Scientist: The target is human calsequestrin-2: LNFPTYDGKDRVVSLSEKNFKQVLKKYDLLCLYYHEPVSSDKVTQKQFQLKEIVLELVAQVLEHKAIGFVMVDAKKEAKLAKKLGFDEEGSLYILKGDRTIEFDGEFAADVLVEFLLDLIEDPVEIISSKLEVQAFERIEDYIKLIGFFKSEDSEYYKAFEEAAEHFQPYIKFFATFDKGVAKKLSLKMNEVDFYEPFMDEPIAIPNKPYTEEELVEFVKEHQRPTLRRLRPEEMFETWEDDLNGIHIVAFAEKSDPDGYEFLEILKQVARDNTDNPDLSILWIDPDDFPLLVAYWEKTFKIDLFRPQIGVVNVTDADSVWMEIPDDDDLPTAEELEDWIEDVLSGKIN

The starting nanobody, numbered sequentially, is: QVQLQESGGGLVQAGGSLRLSCTTSGFRFSRYAFSWFRQAPGEEREFVGAISWSGGSTDYADSVKGRFTISRDNAKNTFYLQMNSLKTEDTAVYYCAASKYRYFDYTPSEYDYWGQGTQVTVSS

Backbone model:
């Protein structure tokens, strides 16, 4: 853990009817834990204390940022929760400007720090040089959009920026005002390209120029890529987005040579099958989830630091895994496609 | 420029129903909580009901609970007040309101944006 030791200073404010307006006014970004009532039950008290310590540590790490950290007791402050529109006890809400985000990821200090740091950045990254074009092109594991606009004062850029706020920090939005950059990326004035993860070719969003609503609708309609990385900051929302009660799950450690090679094979399978609406492979890099490795290894009875692909039933967590012997070559794209077809047809359960 | 416009008011017999609409423009509808207020002649504006930004939380004045329902339609940038089992004491000008904050409140001074009002008259 690269985090400092918690220094014991109380930085997380208990929100009430008396102070909430002042606190909301003070911060453009507010991290709010809407917690279940704290009972005399030892299990519930311990779980609350662990989450409170996580929040205090995050607040310590980010103390020189303009980020507020608060909590709301669901029972003691039920009237306030009603006013704020919070209806799921135990949830973490992020208030950024006029946007309310329900955090649907791992409640861990490193995950929250990175999530909040991404949210304090501008929602759109401006690209103005050849080097920045190259950096943009190297991003392959996110949904990303890029547009060419006259200037930051353009009504079309403003619509694009407002759409970006809707998806921040999950989807990467880029813009250029430079004709040279636009030519390198084959972008026309007010045109926006949409990139699915791991695909070679973008989709030019039709019917330019766009309203915010048109951009948001397009992105929502294209949010389930054929190959997607499970990310700690949205893991529960992603897991809830199953296809027919299952997830096809692939473990590939990107930093390991065999994991890297397996991921490249998975990318090829995804490219060759991107027109199959019934296929979305969930790639998990075990390095992203150090606290869950032991639990998943026990549950699935596999070694997560070796290439693995399987099918997991979302109801009971039953799973079936393709055999990839330690001393054999990795499966070919064709072998993976055959196995996937057997899963999708129901031959493998 | 933020605008709110009420519609759907009119004359109705006691026991009847009306549906008020508030159409909005100039702001991002899905991010706001909205409220209905009403004002009878010679009285102050009183809270009728509110709906959260998500639509998952509503609250109502005691005098209208069980008879009035607030809903929202983000696709049309509109929220509604369905008024059933109307009583003569429901006669008032009805106003829709929004604040520049993402929460609702019960007092008119907490609201920044108001419609022009629509008259509801309930006859016996």
């Amino acid at each position: 853990l690269n985090f400092p030791t918690y220094d014991g200073k109380d930085r997380v404010v208990s929100l009430s009817e008396k102070n909430f307006k002042q606190v909301l006014k003070k911060y453009d970004l507010l991290c709010l834990y809407y917690h279940e009532p704290v009972s005399s039950d030892k299990v519930t008290q311990k779980q609350f204390q662990l989450k409170e310590i996580v929040l205090e540590l995050v607040a310590q790490v980010l103390e020189h940022k303009a980020i507020g950290f608060v909590m709301v007791d669901a029972k003691k402050e039920a009237k306030l929760a009603k006013k704020l529109g919070f209806d799921e006890e135990g949830s973490l809400y992020i208030l950024k400007g006029d946007r309310t985000i329900e955090f649907d990821g791992e409640f861990a200090a490193d995950v929250l720090v990175e999530f909040l740091l991404d949210l304090i950045e501008d929602p759109v990254e401006i690209i103005s040089s050849k080097l920045e074009v190259q950096a943009f092109e190297r991003i392959e594991d996110y949904i990303k959009l890029i547009g060419f606009f006259k200037s930051e004062d353009s009504e079309y850029y403003k619509a694009f920026e407002e759409a970006a706020e809707h998806f921040q920090p999950y989807i990467k939005f880029f813009a250029t005002f430079d004709k040279g950059v636009a030519k390198k990326l084959s972008l026309k004035m007010n045109e926006v390209d949409f990139y699915e993860p791991f695909m070679d070719e973008p989709i030019a969003i039709p019917n330019k120029p766009y309203t915010e609503e048109e951009l948001v609708e397009f992105v929502k309609e294209h949010q389930r890529p054929t190959l997607r990385r499970l990310r700690p900051e949205e893991m529960f929302e992603t897991w809830e987005d199953d296809l027919n009660g299952i997830h096809i799950v692939a473990f590939a450690e990107k930093s390991d040579p065999d994991g890297y090679e397996f991921l490249e094979i998975l990318k090829q399978v995804a490219r060759d099958n991107t027109d199959n609406p019934d296929l979305s492979i969930l790639w998990i890099d075990p390095d992203d989830f150090p606290l869950l490795v032991a639990y998943w290894e026990k549950t699935f009875k596999i070694d997560l630091f070796r290439p693995q692909i399987g099918v997991v039933n979302v109801t009971d967590a039953d799973s079936v895994w393709m055999e990839i012997p330690d001393d054999d070559d990795l499966p070919t794209a064709e072998e993976l496609e055959d196995w996937i077809e057997d899963v999708l047809s129901g031959k493998i359960n | 420029q933020v605008q709110l416009q009420e519609s759907g008011g009119g004359l109705v017999q006691a026991g009847g129903s009306l549906r008020l609409s508030c159409t909005t423009s100039g702001f991002r509808f899905s991010r706001y909580a909205f409220s209905w207020f009403r004002q009878a002649p010679g009285e102050e504006r009183e809270f009728v009901g509110a709906i959260s930004w998500s639509g998952g939380s509503t609250d109502y004045a005691d005098s209208v609970k069980g008879r009035f329902t607030i809903s929202r339609d983000n696709a049309k940038n509109t929220f509604y007040l369905q008024m059933n089992s109307l009583k003569t004491e429901d006669t008032a000008v009805y106003y829709c309101a929004a604040s520049k904050y993402r929460y609702f409140d019960y007092t008119p001074s907490e609201y920044d944006y108001w419609g022009q009002g629509t008259q509801v008259t309930v006859s016996s």

Colleague: All structures and binding effects here are predictions; none of these binders has been made or assayed.

Scientist: The first variant has F27R, R28T and F29L. Of those binder residues, only R28 contacts the target, through salt bridges to D98 and E165. What happens?

Colleague: Predicted binding is about the same, so the starting nanobody remains the parent sequence. T28 loses both bridges while R27 gains one to target E213, so the changes may offset each other.

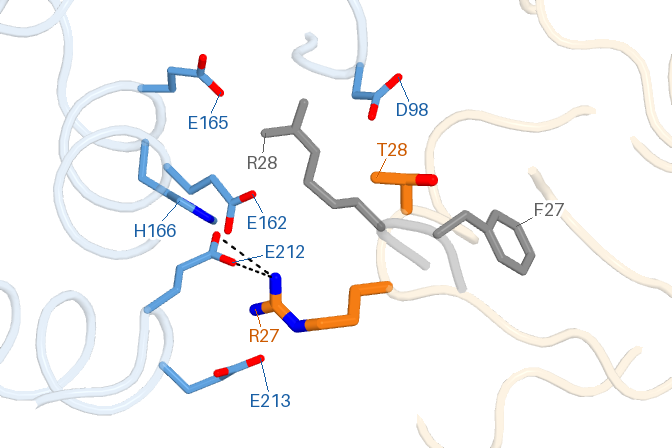
R28T and F27R, with old side chains gray, new ones orange, and target D98, E162, E165, H166, E212 and E213 blue. Here and below, any dashes link polar atoms that lie close in one sampled model; only those that persist from model to model count as bonds in the text.

Scientist: What about R28K, F29L, A98K and Y111F? Again, only R28 has steady target partners.

Colleague: The predicted effect is slightly positive, and all four carry forward. K28 pairs with target E212 instead, keeping a positive charge near acidic residues. Binder Y32 and S54 gain contacts with target D98 and G85, respectively. No single substitution can take the credit.

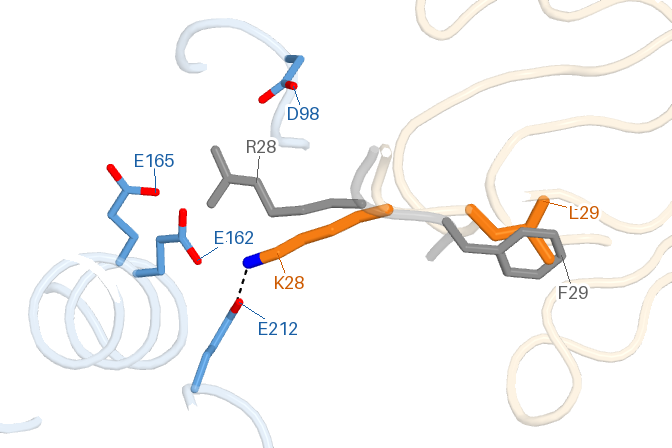
R28K and F29L with target D98, E162, E165 and E212.

Scientist: Next come K28H, D59E and Y103Q. K28 pairs with target E212, D59 with target K82, and Y103 rests against target F20, K21, L24, K83 and L84.

Colleague: Predicted binding is far weaker, and the parent sequence stays. The variant cannot be placed reliably on the target. Removing an aromatic ring from a largely hydrophobic patch is a plausible cause, though the other substitutions may contribute.

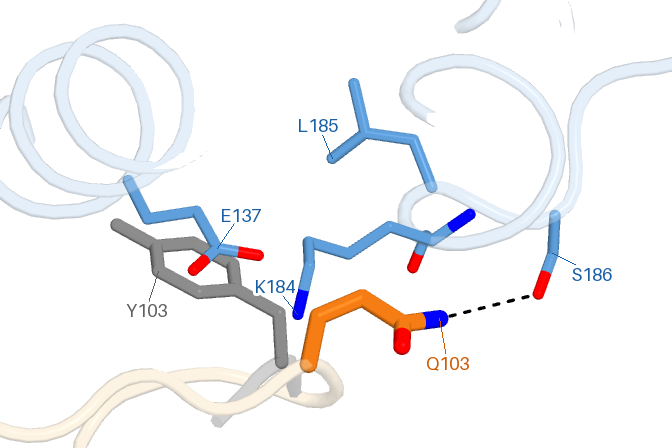
Y103Q, with the parent overlaid on the variant's pose, and target E137, K184, L185 and S186.

Scientist: And S30D with the reversions K98A and F111Y? None of the outgoing residues steadily touches the target.

Colleague: Predicted binding is stronger, making this the parent sequence. The new residues make no steady contact either, and binder Y32 and Y106 lose some packing, so the contacts don't explain the gain.

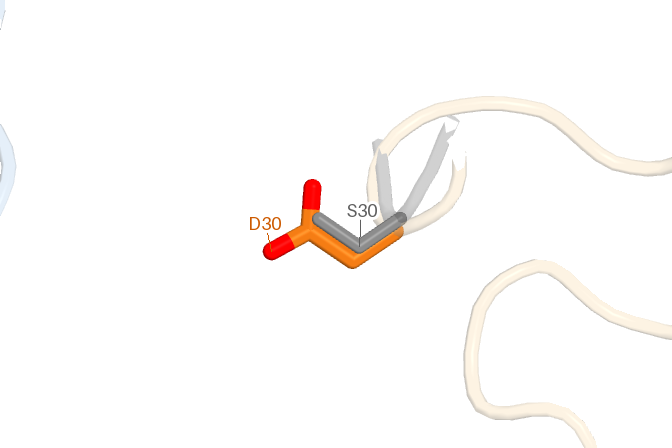
S30D, with no target residue close enough to draw.

Scientist: How do T58E, Y103D and E110Q fare? T58 grazes target K82, Y103 covers the hydrophobic patch, and E110 forms a salt bridge with target K21.

Colleague: The predicted effect is strongly negative, so none is kept. No dependable pose emerges. Both variants putting a smaller polar residue at 103 fare badly, suggesting the ring matters, but this one also removes the charge facing target K21.

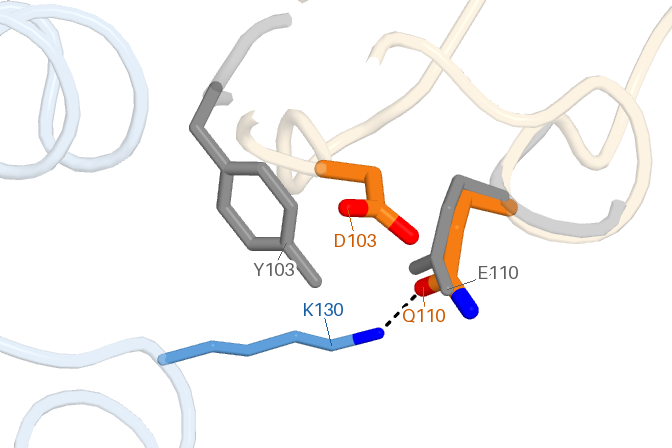
Y103D and E110Q, with the parent overlaid on the variant's pose, and target K130.

Scientist: Consider A98K, K100T, Y101W and S109D. Only Y101 has a steady contact, against target K25.

Colleague: This variant has stronger predicted binding and becomes the parent sequence. W101 also lies against K25, perhaps covering more of the lysine's hydrocarbon stem. Binder R102 gains hydrogen bonds to target T100 and the R99 backbone, so the benefit could be indirect. Its source among the four is unresolved.

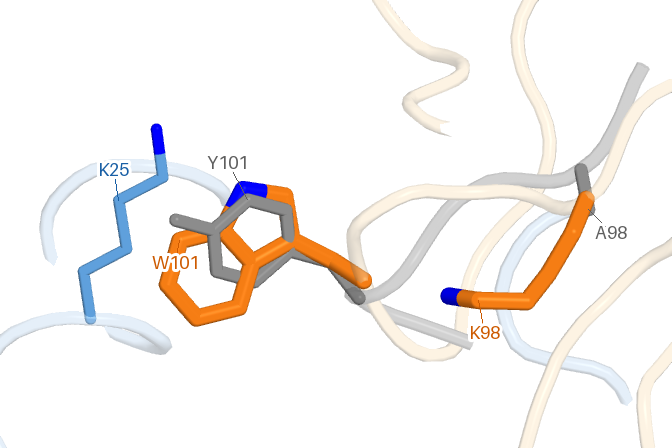
Y101W and A98K with target K25.

Scientist: What of G56S, S57T and D109S? G56 skims target D87, S57 hydrogen-bonds to the target's K82 backbone, and D109 has no steady partner.

Colleague: The predicted effect is roughly neutral, and the parent sequence stands. S56 hydrogen-bonds to D87, while T57 keeps the backbone bond and adds packing against target K82 and G85. Contacts lost by binder K28 and D105 may cancel those gains.

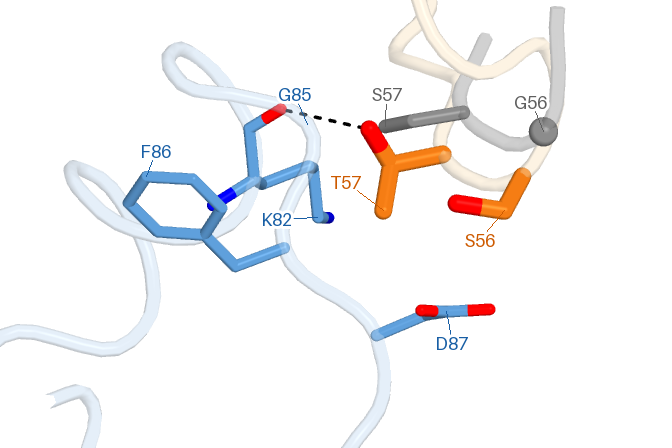
S57T and G56S with target K82, G85, F86 and D87.

Scientist: And T100R alone? Binder T100 makes no lasting target contact.

Colleague: Predicted binding hardly changes, so it isn't adopted. The arginine finds no partner either, and contacts gained and lost elsewhere seem to balance.

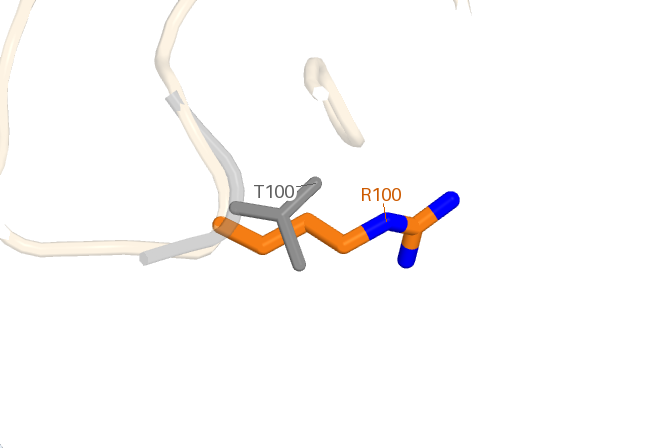
T100R, with no target residue near enough to show.

Scientist: Now take T58Y, R102L and F104Q. T58 brushes target K82. R102 lies against target L95 and D98, hydrogen-bonding to T100 and the G97 and R99 backbones. F104 rests on target K82 and K83.

Colleague: Predicted binding is much weaker, and the variant is dropped. L102 touches target L84 and L95, but its side chain cannot hydrogen-bond. Q104 keeps a backbone bond to target K83 yet loses the ring's packing, while Y58 stays marginal. The losses at 102 and 104 are the likely causes, in unknown proportion.

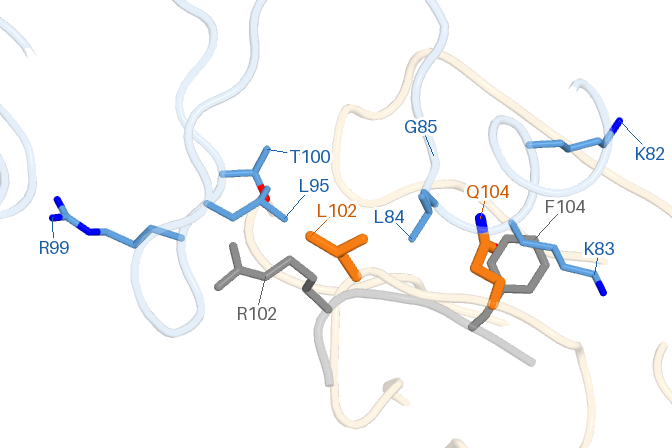
R102L and F104Q with target K82, K83, L84, G85, L95, R99 and T100.

Scientist: What if G56S, S57T and T100R come together? As before, G56 skims target D87, S57 bonds to the target's K82 backbone, and binder T100 has no steady partner.

Colleague: The predicted effect is positive, and all three join the parent sequence. S56 again bonds to D87, T57 adds packing against target K82 and G85, and R100 remains unpaired with the target. The added hydroxyl and methyl plausibly suit this target loop. But they gave no net gain alongside D109S, so keeping D109 or adding R100 may matter too.

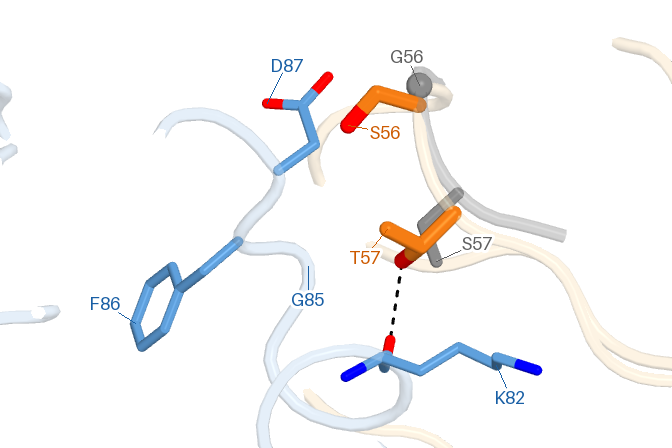
S57T and G56S beside target K82, G85, F86 and D87.

Scientist: How about S56D, W101Y and D109S? S56 bonds to target D87, while W101 and D109 have no steady contacts in this parent.

Colleague: Predicted binding is slightly weaker, so the parent sequence holds. D56 puts a negative charge beside D87, probably trading a hydrogen bond for repulsion. Y101 only grazes target K25, S109 has no steady partner, and either reversion could share the cost.

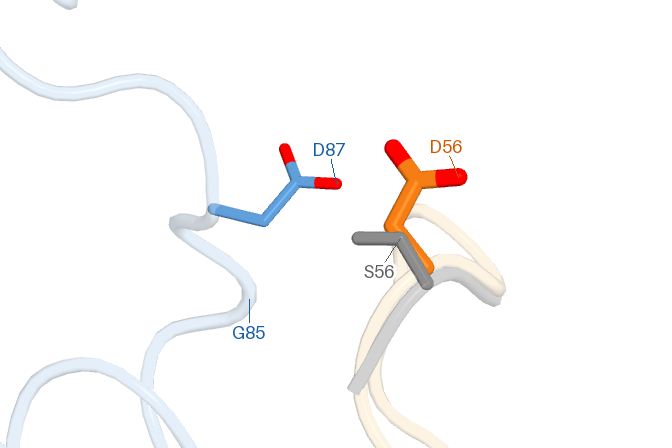
S56D with target G85 and D87.

Scientist: And W101Y and D109S with K98V? None of the three current residues holds a target contact.

Colleague: Here the predicted effect is negative, and nothing carries forward. Y101 rests on target K25, and binder R102 loses its bond to the target's R99 backbone. The substitutions may shift the CDR3 loop that carries R102, though the contacts don't show which is responsible.

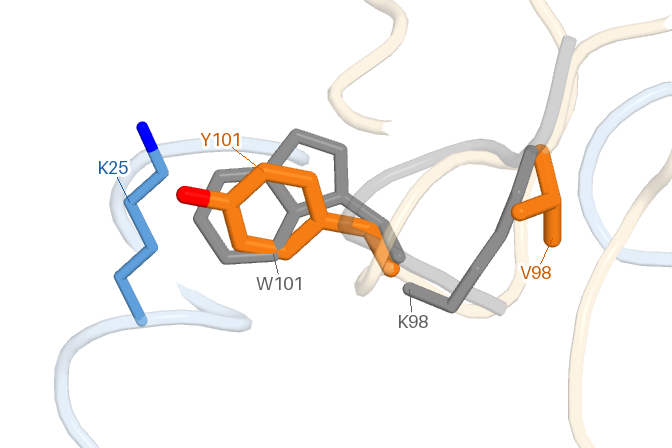
W101Y and K98V with target K25.

Scientist: What do W53V and T57Q do? W53 lies against target T100 and bonds to the L84 backbone. T57 bonds to the target's K82 backbone and touches G85.

Colleague: They make predicted binding weaker, leaving the parent sequence in place. V53 scarcely reaches L84, Q57 bonds to the target's F86 backbone instead, and binder S56 loses its bond to target D87. Valine lacks tryptophan's reach and ring NH, which may explain part of the decline.

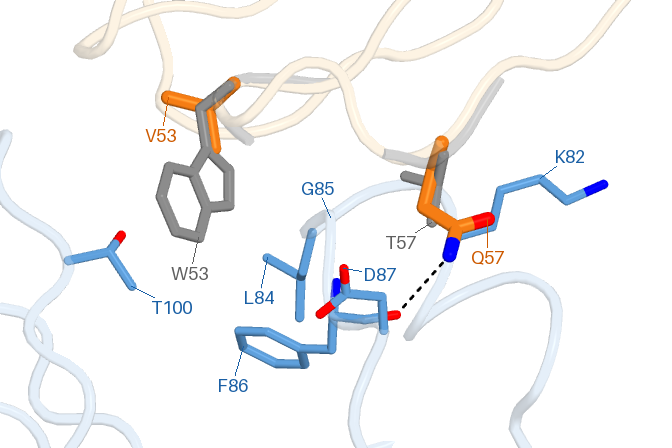
T57Q and W53V with target K82, L84, G85, F86, D87 and T100.

Scientist: And R102Y alone? R102 touches target L95 and hydrogen-bonds to target G97, R99 and T100.

Colleague: The predicted effect is slightly negative, so arginine stays. Y102 loses those bonds but settles against target L24, L84 and L95. Hydrophobic packing probably repays some of the loss.

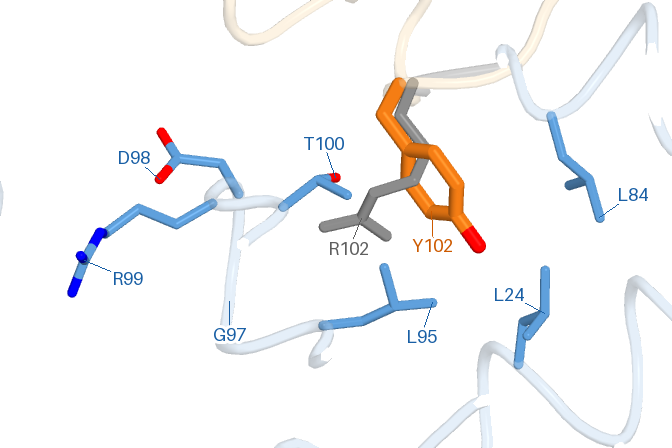
R102Y with target L24, L84, L95, G97, D98, R99 and T100.

Scientist: Which design is best overall?

Colleague: The one carrying R28K, F29L, S30D, G56S, S57T, A98K, K100R, Y101W and S109D relative to the start. Its predicted binding is far stronger, with a confidently modelled interface.

Its sequence is: QVQLQESGGGLVQAGGSLRLSCTTSGFKLDRYAFSWFRQAPGEEREFVGAISWSGSTTDYADSVKGRFTISRDNAKNTFYLQMNSLKTEDTAVYYCAKSRWRYFDYTPDEYDYWGQGTQVTVSS

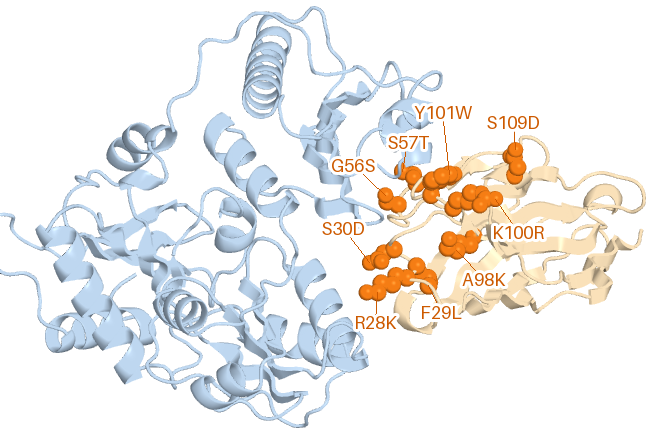
The final complex, with the target pale blue, the binder pale orange and side chains that differ from the start as orange spheres.

Scientist: What does this target want from a binder?

Colleague: The predictions favor aromatic residues at binder 103 and 104, covering target F20, L24 and L84 and the neighboring lysines. They favor arginine at 102 for hydrogen bonds along target G97 to T100, tryptophan at 53, and small hydroxyl side chains at 56 and 57 along target K82 to D87. Around this core, charges complement each other: binder D105 and E110 meet target lysines, while binder K28 and R31 meet target acids.

The predictions disfavor smaller polar replacements for the rings at 103 and 104, a small residue at 53, and perhaps an acid facing target D87. Among these preferences, only arginine over tyrosine at 102 rests on a lone substitution; the rest are inferred from combinations and modelled contacts.